Designing a nanobody against a Microbacterium TetR family regulator

The starting design is a 124-residue nanobody that sets all three of its CDR loops against a largely helical target, a TetR family transcriptional regulator from an unclassified Microbacterium. Every structure and effect here is a prediction, with no binding measurements behind it. Residues are numbered sequentially along each chain, not by an antibody scheme.

Target: MSPDNHSGRHDRASITTTALRLLDDVGLPDLSMRRLATELGVQPSALYWHFANKQALLAAIADRILERVNTSRTRDGDVVAVAHSIRDALLAYRDGAEVVMSSYALGLGADRAHAALTTALTSTATATATATAQVSDRTAVLLQFILGHALLVQQRLHAESYGAAAPSADADPSAAIESTFDLGVRAFLMGLPTE

Starting nanobody: QVQLVESGGGLVQAGDSLRLACAASGISLFFLQIGWFRQAPGKEREYIARISTAGEFPYYADSVKGRYTISRDNAKNTAYLQMNSLKPEDTANYYCAAAYSGSKYATEKDYTYWGQGTQVTVSS

A model of the two together, with the target as the first chain:
């Protein structure tokens, strides 16, 4: 990687990784192009060379978050494992679910998650011509469930950390989060056409 | 209920290493950031290290940077603090803590769950 190594310049990938670290440190409301430039020791104009606006930066962050998605089980048709991997990637970083959700809503990201789910859904042993013909819509439904679940989990945990919401009364709140997610994914799979 | 339990403290000589562990039960650390604090006798609690939920972006206070390494093993629901090149000044009760929104700017008030502490004593 010769140009990036000898100049001390920042490439798009390294800027995106620093932005993700900053998101994790300060949260989405406090992430700005100016703050990122300060963190990198550059002028804001250097960032605009790589990213036309903050929305483009957030889309790159969303894609970087979703690089954590484990695609090793997609060709096995293991939709549950792929869904868990996507959910876990969304929850790995502060406000990560919100960043991915808002980029997805604008059509600017989530390609890796969409592709992983699409592959898993079309690779099941029981995939039908009808299910495959509808795979784009079915992928979108499942991805929207995953995004909504992750966003709600992060919002609740964030509210609890402020003291704005009472902690869960469950004996093991983590188990309740997992069982709710598993129920949703399995209910989705049970609703798929078999012929 | 939620518990964090530290272990691995003890008496060592200056220059030695120790590895502290923080085992969680009743909650998955996967959803939380982990911080380490220490409190020397008669002093306020000091925030010394933090690892994010992903394990990717650690923070260290200047007093320990380069000598301590924070890590986590989510499969074992445990966080670790590797402490190398220990000095008598590192003598303190060491606490692990967990929170959703911890940061390098956090104080003890930002952490929701706390361990009971484990004593580390470094003799000259």
């Amino acid at each position: 990687m010769s140009p990036d190594n000898h100049s001390g310049r920042h490439d798009r990938a390294s800027i995106t990784t620093t932005a993700l670290r900053l998101l994790d440190d300060v949260g989405l409301p406090d992430l700005s192009m100016r703050r990122l430039a300060t963190e990198l020791g550059v002028q804001p104009s250097a960032l605009y060379w790589h990213f036309a606006n903050k929305q483009a930066l957030l889309a790159a962050i969303a894609d970087r978050i979703l690089e954590r998605v484990n695609t090793s089980r997609t060709r096995d048709g293991d939709v549950v494992a792929v869904a868990h991997s996507i959910r876990d990637a969304l929850l790995a970083y502060r406000d990560g679910a919100e960043v991915v959700m808002s980029s997805y809503a604008l059509g600017l990201g989530a390609d890796r998650a969409h592709a992983a789910l699409t592959t898993a859904l079309t690779s099941t042993a029981t995939a039908t011509a009808t299910a495959t013909a509808q795979v784009s819509d079915r992928t979108a439904v499942l991805l929207q469930f995953i995004l909504g679940h992750a966003l709600l989990v992060q919002q609740r945990l964030h509210a609890e950390s402020y003291g704005a919401a009472a902690p869960s009364a469950d004996a093991d709140p983590s188990a309740a989060i997992e069982s709710t997610f598993d129920l949703g994914v399995r209910a989705f799979l049970m609703g798929l056409p078999t012929e | 209920q939620v518990q964090l339990v530290e272990s691995g403290g003890g008496l060592v000589q200056a220059g030695d290493s120790l590895r502290l562990a923080c085992a969680a039960s009743g909650i998955s650390l996967f959803f939380l950031q982990i911080g380490w604090f220490r409190q020397a006798p008669g002093k306020e609690r000091e925030y010394i290290a933090r690892i994010s939920t992903a394990g990717e972006f650690p923070y260290y206070a200047d007093s320990v940077k380069g000598r301590y390494t924070i890590s986590r093993d989510n499969a074992k629901n445990t966080a670790y603090l590797q402490m190398n090149s220990l000095k008598p000044e590192d003598t303190a009760n060491y606490y692990c803590a967990a929170a959703y929104s911890g940061s390098k700017y956090a104080t003890e008030k930002d952490y929701t769950y706390w361990g009971q502490g484990t004593q580390v004593t470094v003799s000259s």

In CDR1, F30 and F31 cover the target's D88, L91, L157, S174 and I177. In CDR2, T53 and A54 rest on target A92, F57 lies across L20, R21, D24 and Y93, and R50 and E56 form salt bridges with the target's D24/D25 and R64, respectively. In CDR3, Y100 leans on target L157, H158 and S161, and S103 on D25. Each variant is built on, and compared with, the best design so far, called the current lead.

1. What happens with F30->W in CDR1 and Y105->L in CDR3? The variant underperforms in silico. The larger ring at 30 keeps target D88 but loses L91, while position 105 only grazes the target before and after. The nanobody shifts and F31 leaves target L91 and L157, so lost hydrophobic packing may be the cost.

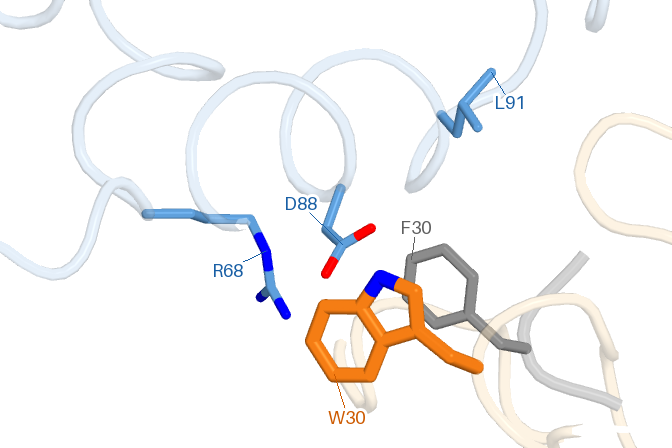
F30->W near target R68, D88 and L91, with the old side chain gray, the new one orange and target residues blue. These views use one predicted model apiece and draw its polar contacts as dashes; the discussion ignores those that don't recur across predictions.

2. How do F30->R in CDR1 and E56->Q in CDR2 fare? They are disfavored by the calculation. R30 trades packing on target D88 and L91 for a salt bridge with E178, but sits near the like-charged R87. Neutral Q56 gives up the salt bridge with target R64 and the hydrogen bond to Y93. Either change could be responsible.

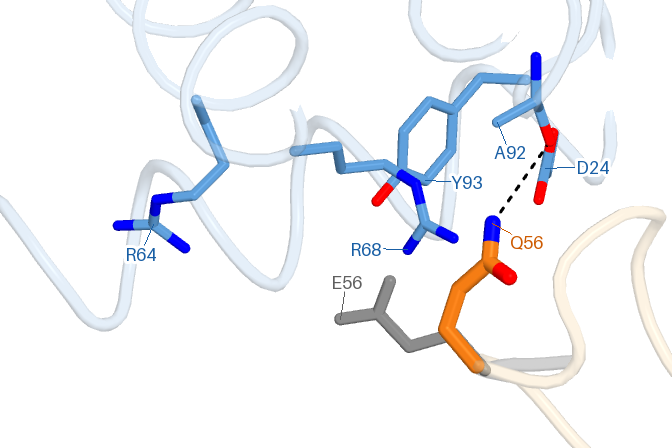
E56->Q with target R64, R68 and Y93.

3. What about two charges in CDR2, A54->R and F57->E? The variant is far less likely to bind, by the model, and has no reliable placement on the target. Arginine may crowd the spot where A54 meets target A92 and Y93, and glutamate would put a negative charge beside D24.

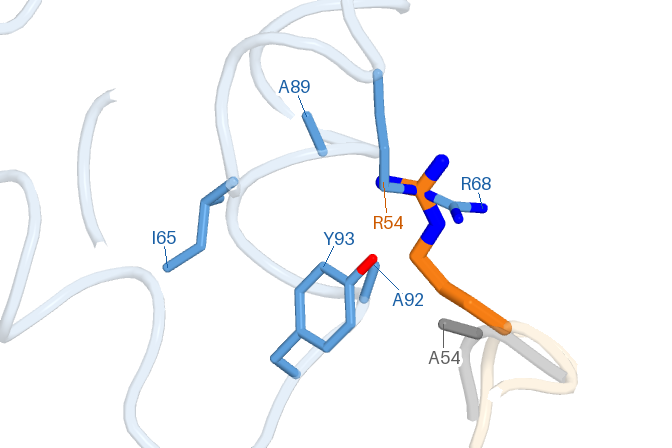
A54->R, laid onto the earlier design's pose, with target R68, A92 and Y93.

4. How does F57->L do alongside G102->Q in CDR3? The predicted effect is strongly negative. With no trustworthy pose, the cause is a guess: leucine may cover the target's L20 and Y93 less well than a flat ring, or glutamine may not fit where glycine skims D24 and R94.

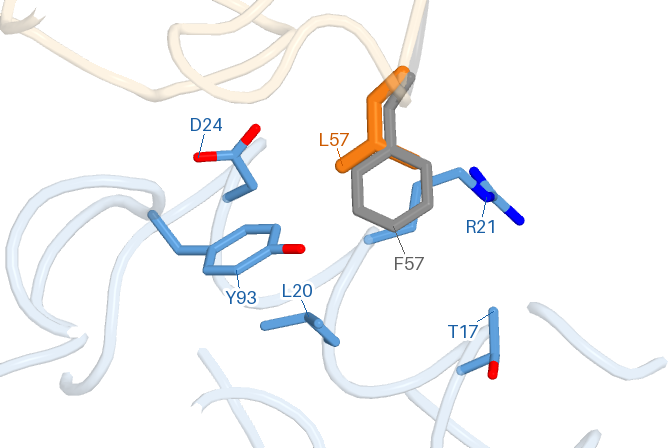
F57->L, laid onto the earlier design's pose, with target L20, R21, D24 and Y93.

5. What comes of G26->R in CDR1 with F57->N? Predicted binding is about unchanged, and the current lead stays. N57 replaces broad ring packing with hydrogen bonds to target D25 and the backbone of R21, while R26 settles against target A171, which glycine only brushed. Polar bonds may stand in for the ring, or R26 may offset a loss.

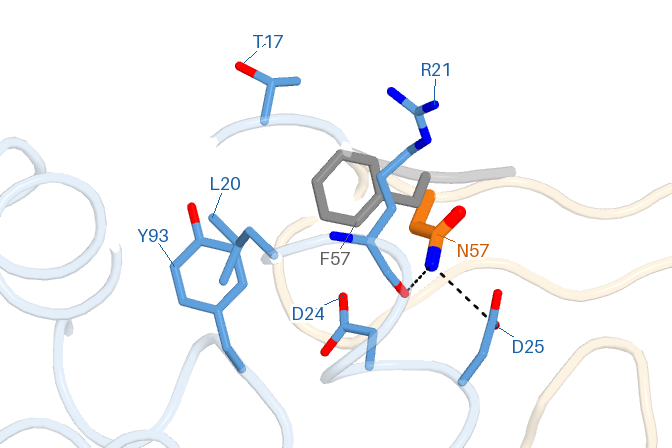
F57->N with target R21, D24, D25 and Y93.

6. What do F30->H in CDR1 and T53->N in CDR2 do? The variant ties with the current lead in silico and is not kept. H30 hydrogen-bonds to target D88 but leaves L91, and N53 rests on A92 as threonine did. The pose shifts, and new contacts from the nanobody's N-terminus may balance those lost by F31 and A54.

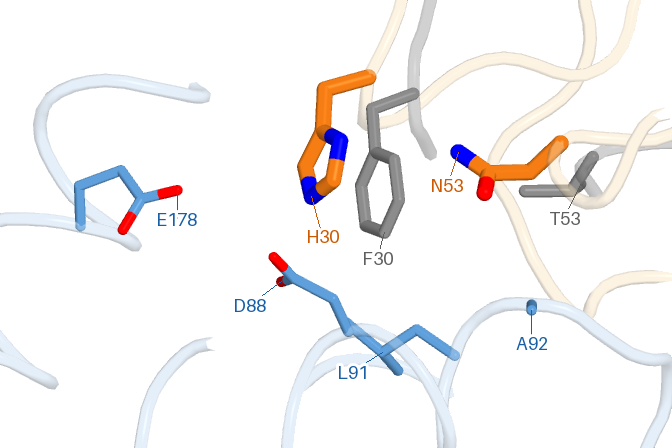
F30->H and T53->N with target D88, L91 and A92.

7. How does CDR3 take G102->D and Y105->E? The pair is predicted to diminish binding. D102 gains a backbone hydrogen bond to target R94, but E105 loses tyrosine's light touch on V26 and R35. The binder's S28 also loses its hydrogen bond to target S174, and F30 leaves L91, which may outweigh the gain.

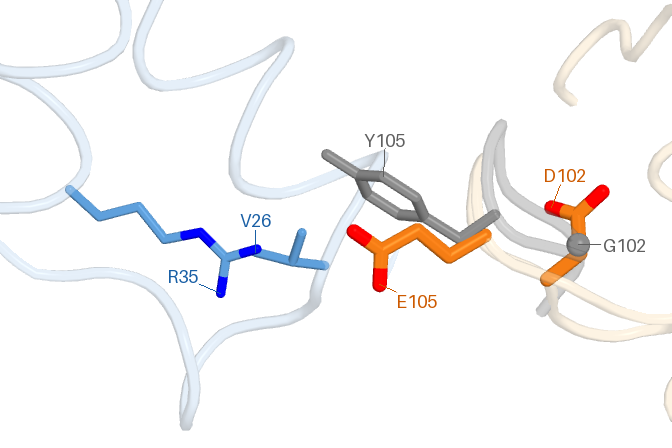
G102->D and Y105->E, with target V26 and R35.

8. What does T53->I in CDR2 do alone? It is favored by the calculation, and the variant becomes the current lead. Both side chains rest on target A92, and no contact is added. Isoleucine keeps threonine's branched shape without the hydroxyl, so it plausibly makes a better partner for alanine's methyl group.

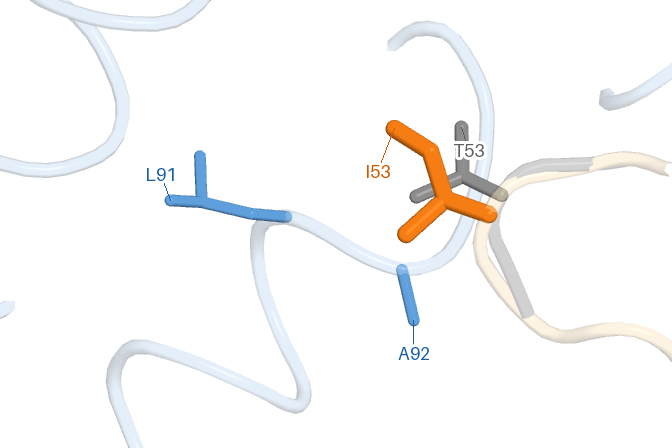
T53->I with target L91 and A92.

9. What follows from G102->D with T112->V, both in CDR3? The variant is less likely to bind, by the model. D102 lies against target H158, away from glycine's place near D24, D25 and R94, and the adjacent S103 comes off target D25. V112 loses a faint contact with target S161. Replacing the flexible glycine may reshape the loop.

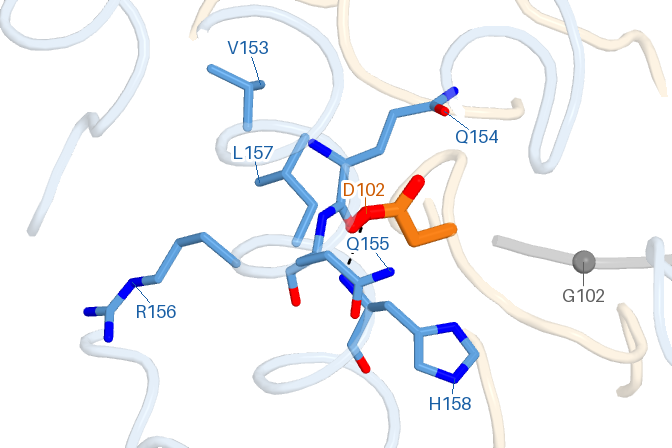
G102->D, with the old binder laid onto the new pose, near target Q154, L157 and H158.

10. How do R50->H and F57->L in CDR2 compare? They underperform badly in silico, yielding no dependable pose. Histidine is shorter than arginine and mostly neutral, so it is unlikely to keep the salt bridge with target D25. The ring lying on target T17, L20, R21 and Y93 goes too, and the two losses cannot be separated.

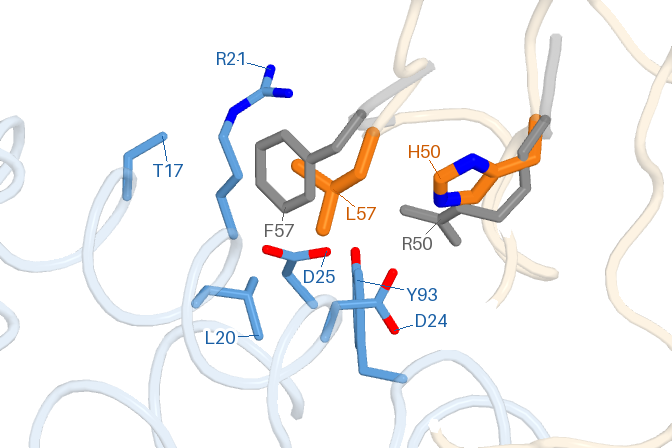
R50->H and F57->L with target L20, R21, D24, D25 and Y93.

11. Does Y111->F in CDR3 matter? The predicted effect is neutral, and the swap is not kept. Neither ring makes lasting contact with the target, so the hydroxyl seems dispensable, though the binder's S101 picks up a hydrogen bond to target S161.

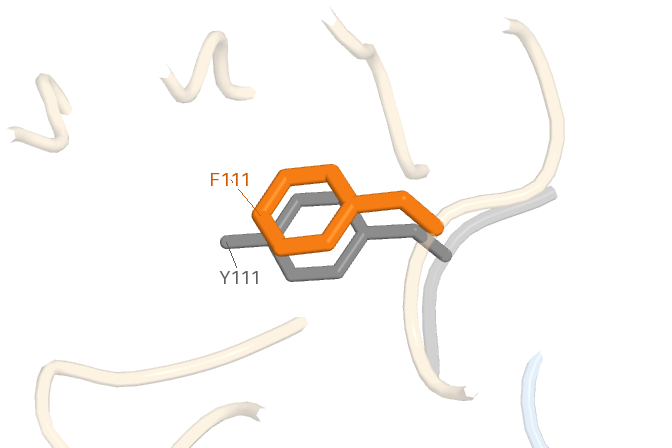
Y111->F, with no target residue close enough to draw.

12. What about F57->H in CDR2 with G102->F in CDR3? The pair is heavily disfavored by the calculation. H57 keeps only target R21, losing T17, L20 and Y93. F102 gains packing on target D24, Y93 and R94, but its neighbor S103 leaves D25. The new bulk may displace useful contacts.

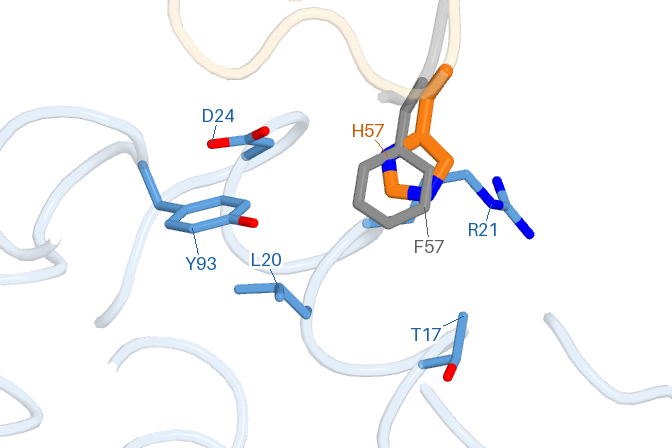
F57->H with target T17, L20, R21 and Y93.

13. How do L32->Y in CDR1 and A54->S in CDR2 fare? They are predicted to boost binding, and both pass into the current lead. Y32 reaches target L157, where leucine had no steady partner, and F31 adds V153, extending a hydrophobic patch. S54 keeps alanine's backbone hydrogen bond to target A92 and its packing on A92 and Y93. This variant alone cannot divide the credit.

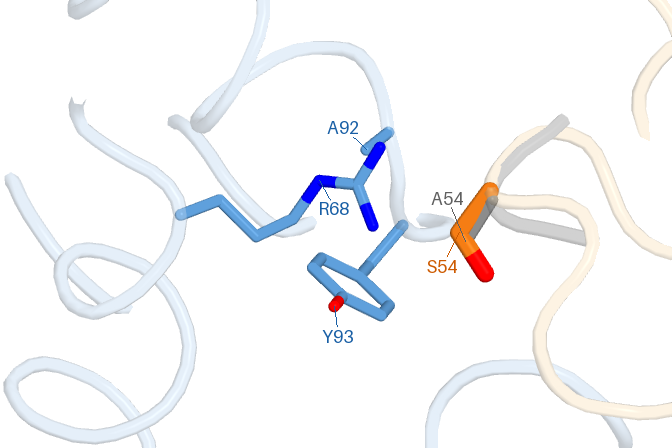
A54->S with target R68, A92 and Y93.

14. What happens with F31->L and Q33->K in CDR1? The variant outperforms the current lead in silico and replaces it. Where glutamine hardly reached target D24, K33 forms a salt bridge and a hydrogen bond to its backbone. L31 keeps target L157 and S174 but gives up L91, V153 and I177. The charge pair is the likelier source of the gain, though it is not tested alone.

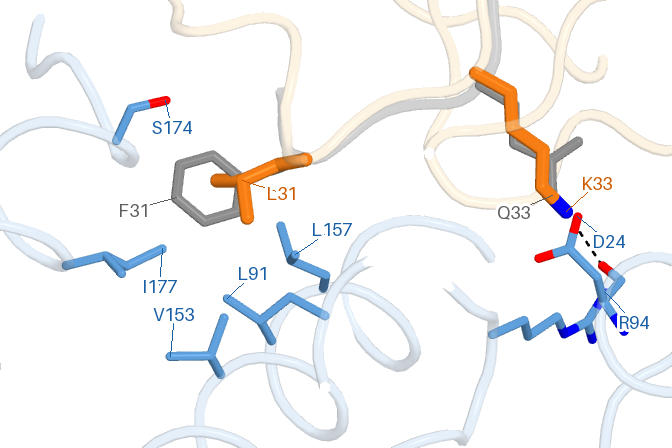
F31->L and Q33->K with target D24, L91, L157 and S174.

15. What does the reversal S54->A in CDR2 do? The predicted effect is negative. Both residues bond to the backbone of target A92 and rest on Y93, while the binder's F57 loses touch with target D24. This single swap shows that the model prefers serine here, although its own contacts do not say why.

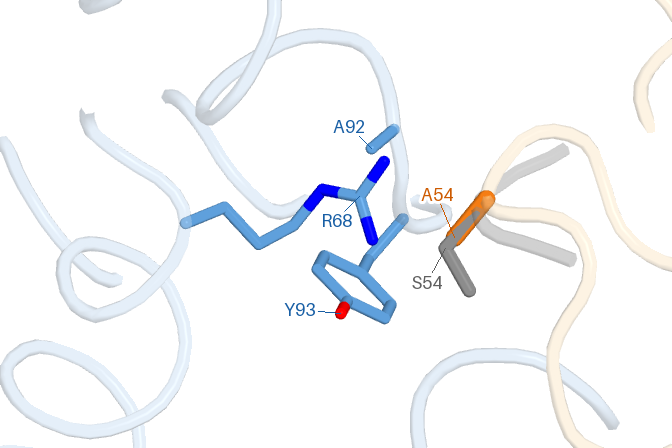
S54->A with target R68, A92 and Y93.

16. And S54->A together with S103->E in CDR3? This variant is much less likely to bind, by the model. A54 keeps its contacts and adds target R68 and packing on A92, but E103 scarcely reaches target D25, where serine sat snugly. The drop exceeds that for S54->A alone, suggesting repulsion between the two acids.

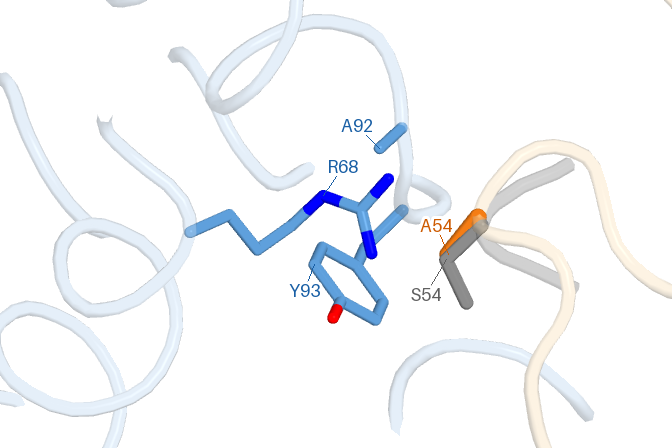
S54->A in the double variant, with target R68, A92 and Y93.

17. What comes of I53->R in CDR2 with S101->D in CDR3? The calculation finds little difference, so the current lead stands. R53 stays on target A92 and adds a salt bridge with D24. D101 keeps the bond to target S161 and adds H158 and a salt bridge with R94. The cost of burying charges, and S54's lost backbone bond to target A92, may cancel these gains.

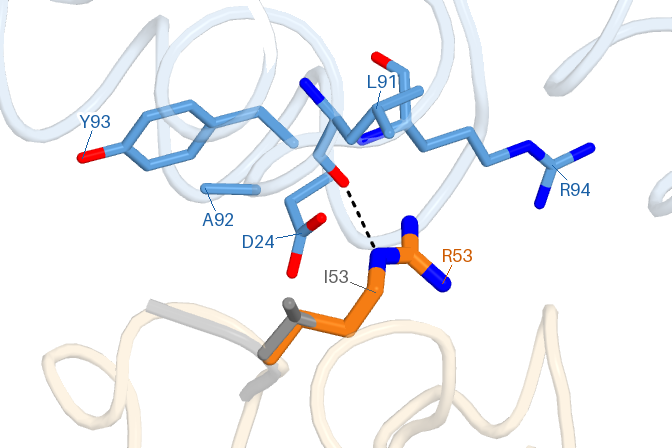
I53->R with target D24, L91 and A92.

18. How do G26->S and L31->R in CDR1 do? They leave predicted binding about level and are not kept. Position 26 stays at the fringe near target D172. R31 loses target S174 but still lies on L157, probably through the nonpolar stem of its side chain.

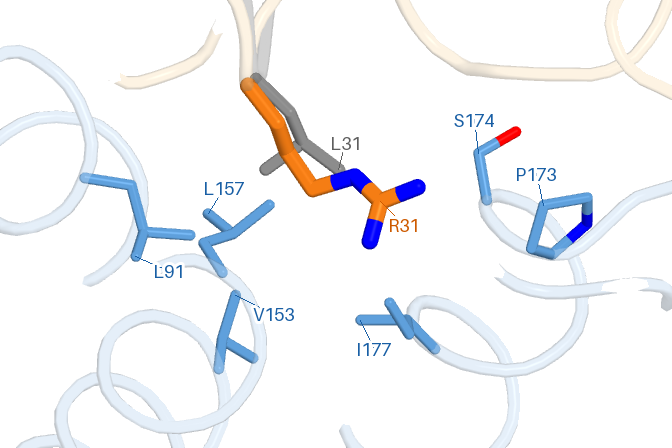
L31->R with target L157, S174 and I177.

The best design overall is variant 14, which carries F31->L, L32->Y, Q33->K, T53->I and A54->S. It far outperforms the start in silico, and its interface is modelled with confidence.

Final nanobody: QVQLVESGGGLVQAGDSLRLACAASGISLFLYKIGWFRQAPGKEREYIARISISGEFPYYADSVKGRYTISRDNAKNTAYLQMNSLKPEDTANYYCAAAYSGSKYATEKDYTYWGQGTQVTVSS

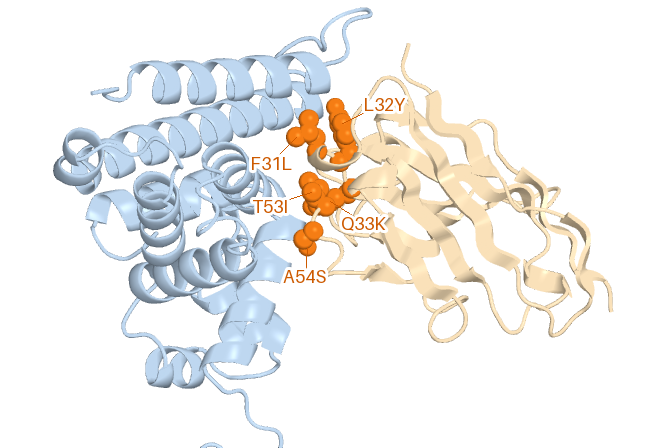
The final complex, with the target pale blue, the nanobody pale orange and side chains that differ from the start as orange spheres.

So what does this target want? The predictions favor positive charge facing its acidic D24 and D25, supplied by the binder's K33 and R50, with a small neutral serine at 103. Nearby charges are matched too: binder E56 pairs with target R64 and R68, and binder K104 with target E39.

At the target's A92 and Y93, the model prefers isoleucine over threonine at binder position 53, and serine over alanine at 54, the two preferences backed by single swaps. Binder F57 covers target L20, R21, D24 and Y93. Of its replacements only asparagine holds level, in a pose where it makes hydrogen bonds. Around target L157, the favored design offers nonpolar surface through L31 and Y100, though position 31 tolerates variety.

The predictions argue against an acid at binder position 103, against replacing G102, and against tryptophan or arginine at 30 or glutamate, leucine or histidine at 57. These warnings all come from paired swaps, so the blame is uncertain. Extra contacts alone, even salt bridges, do not guarantee better predicted binding.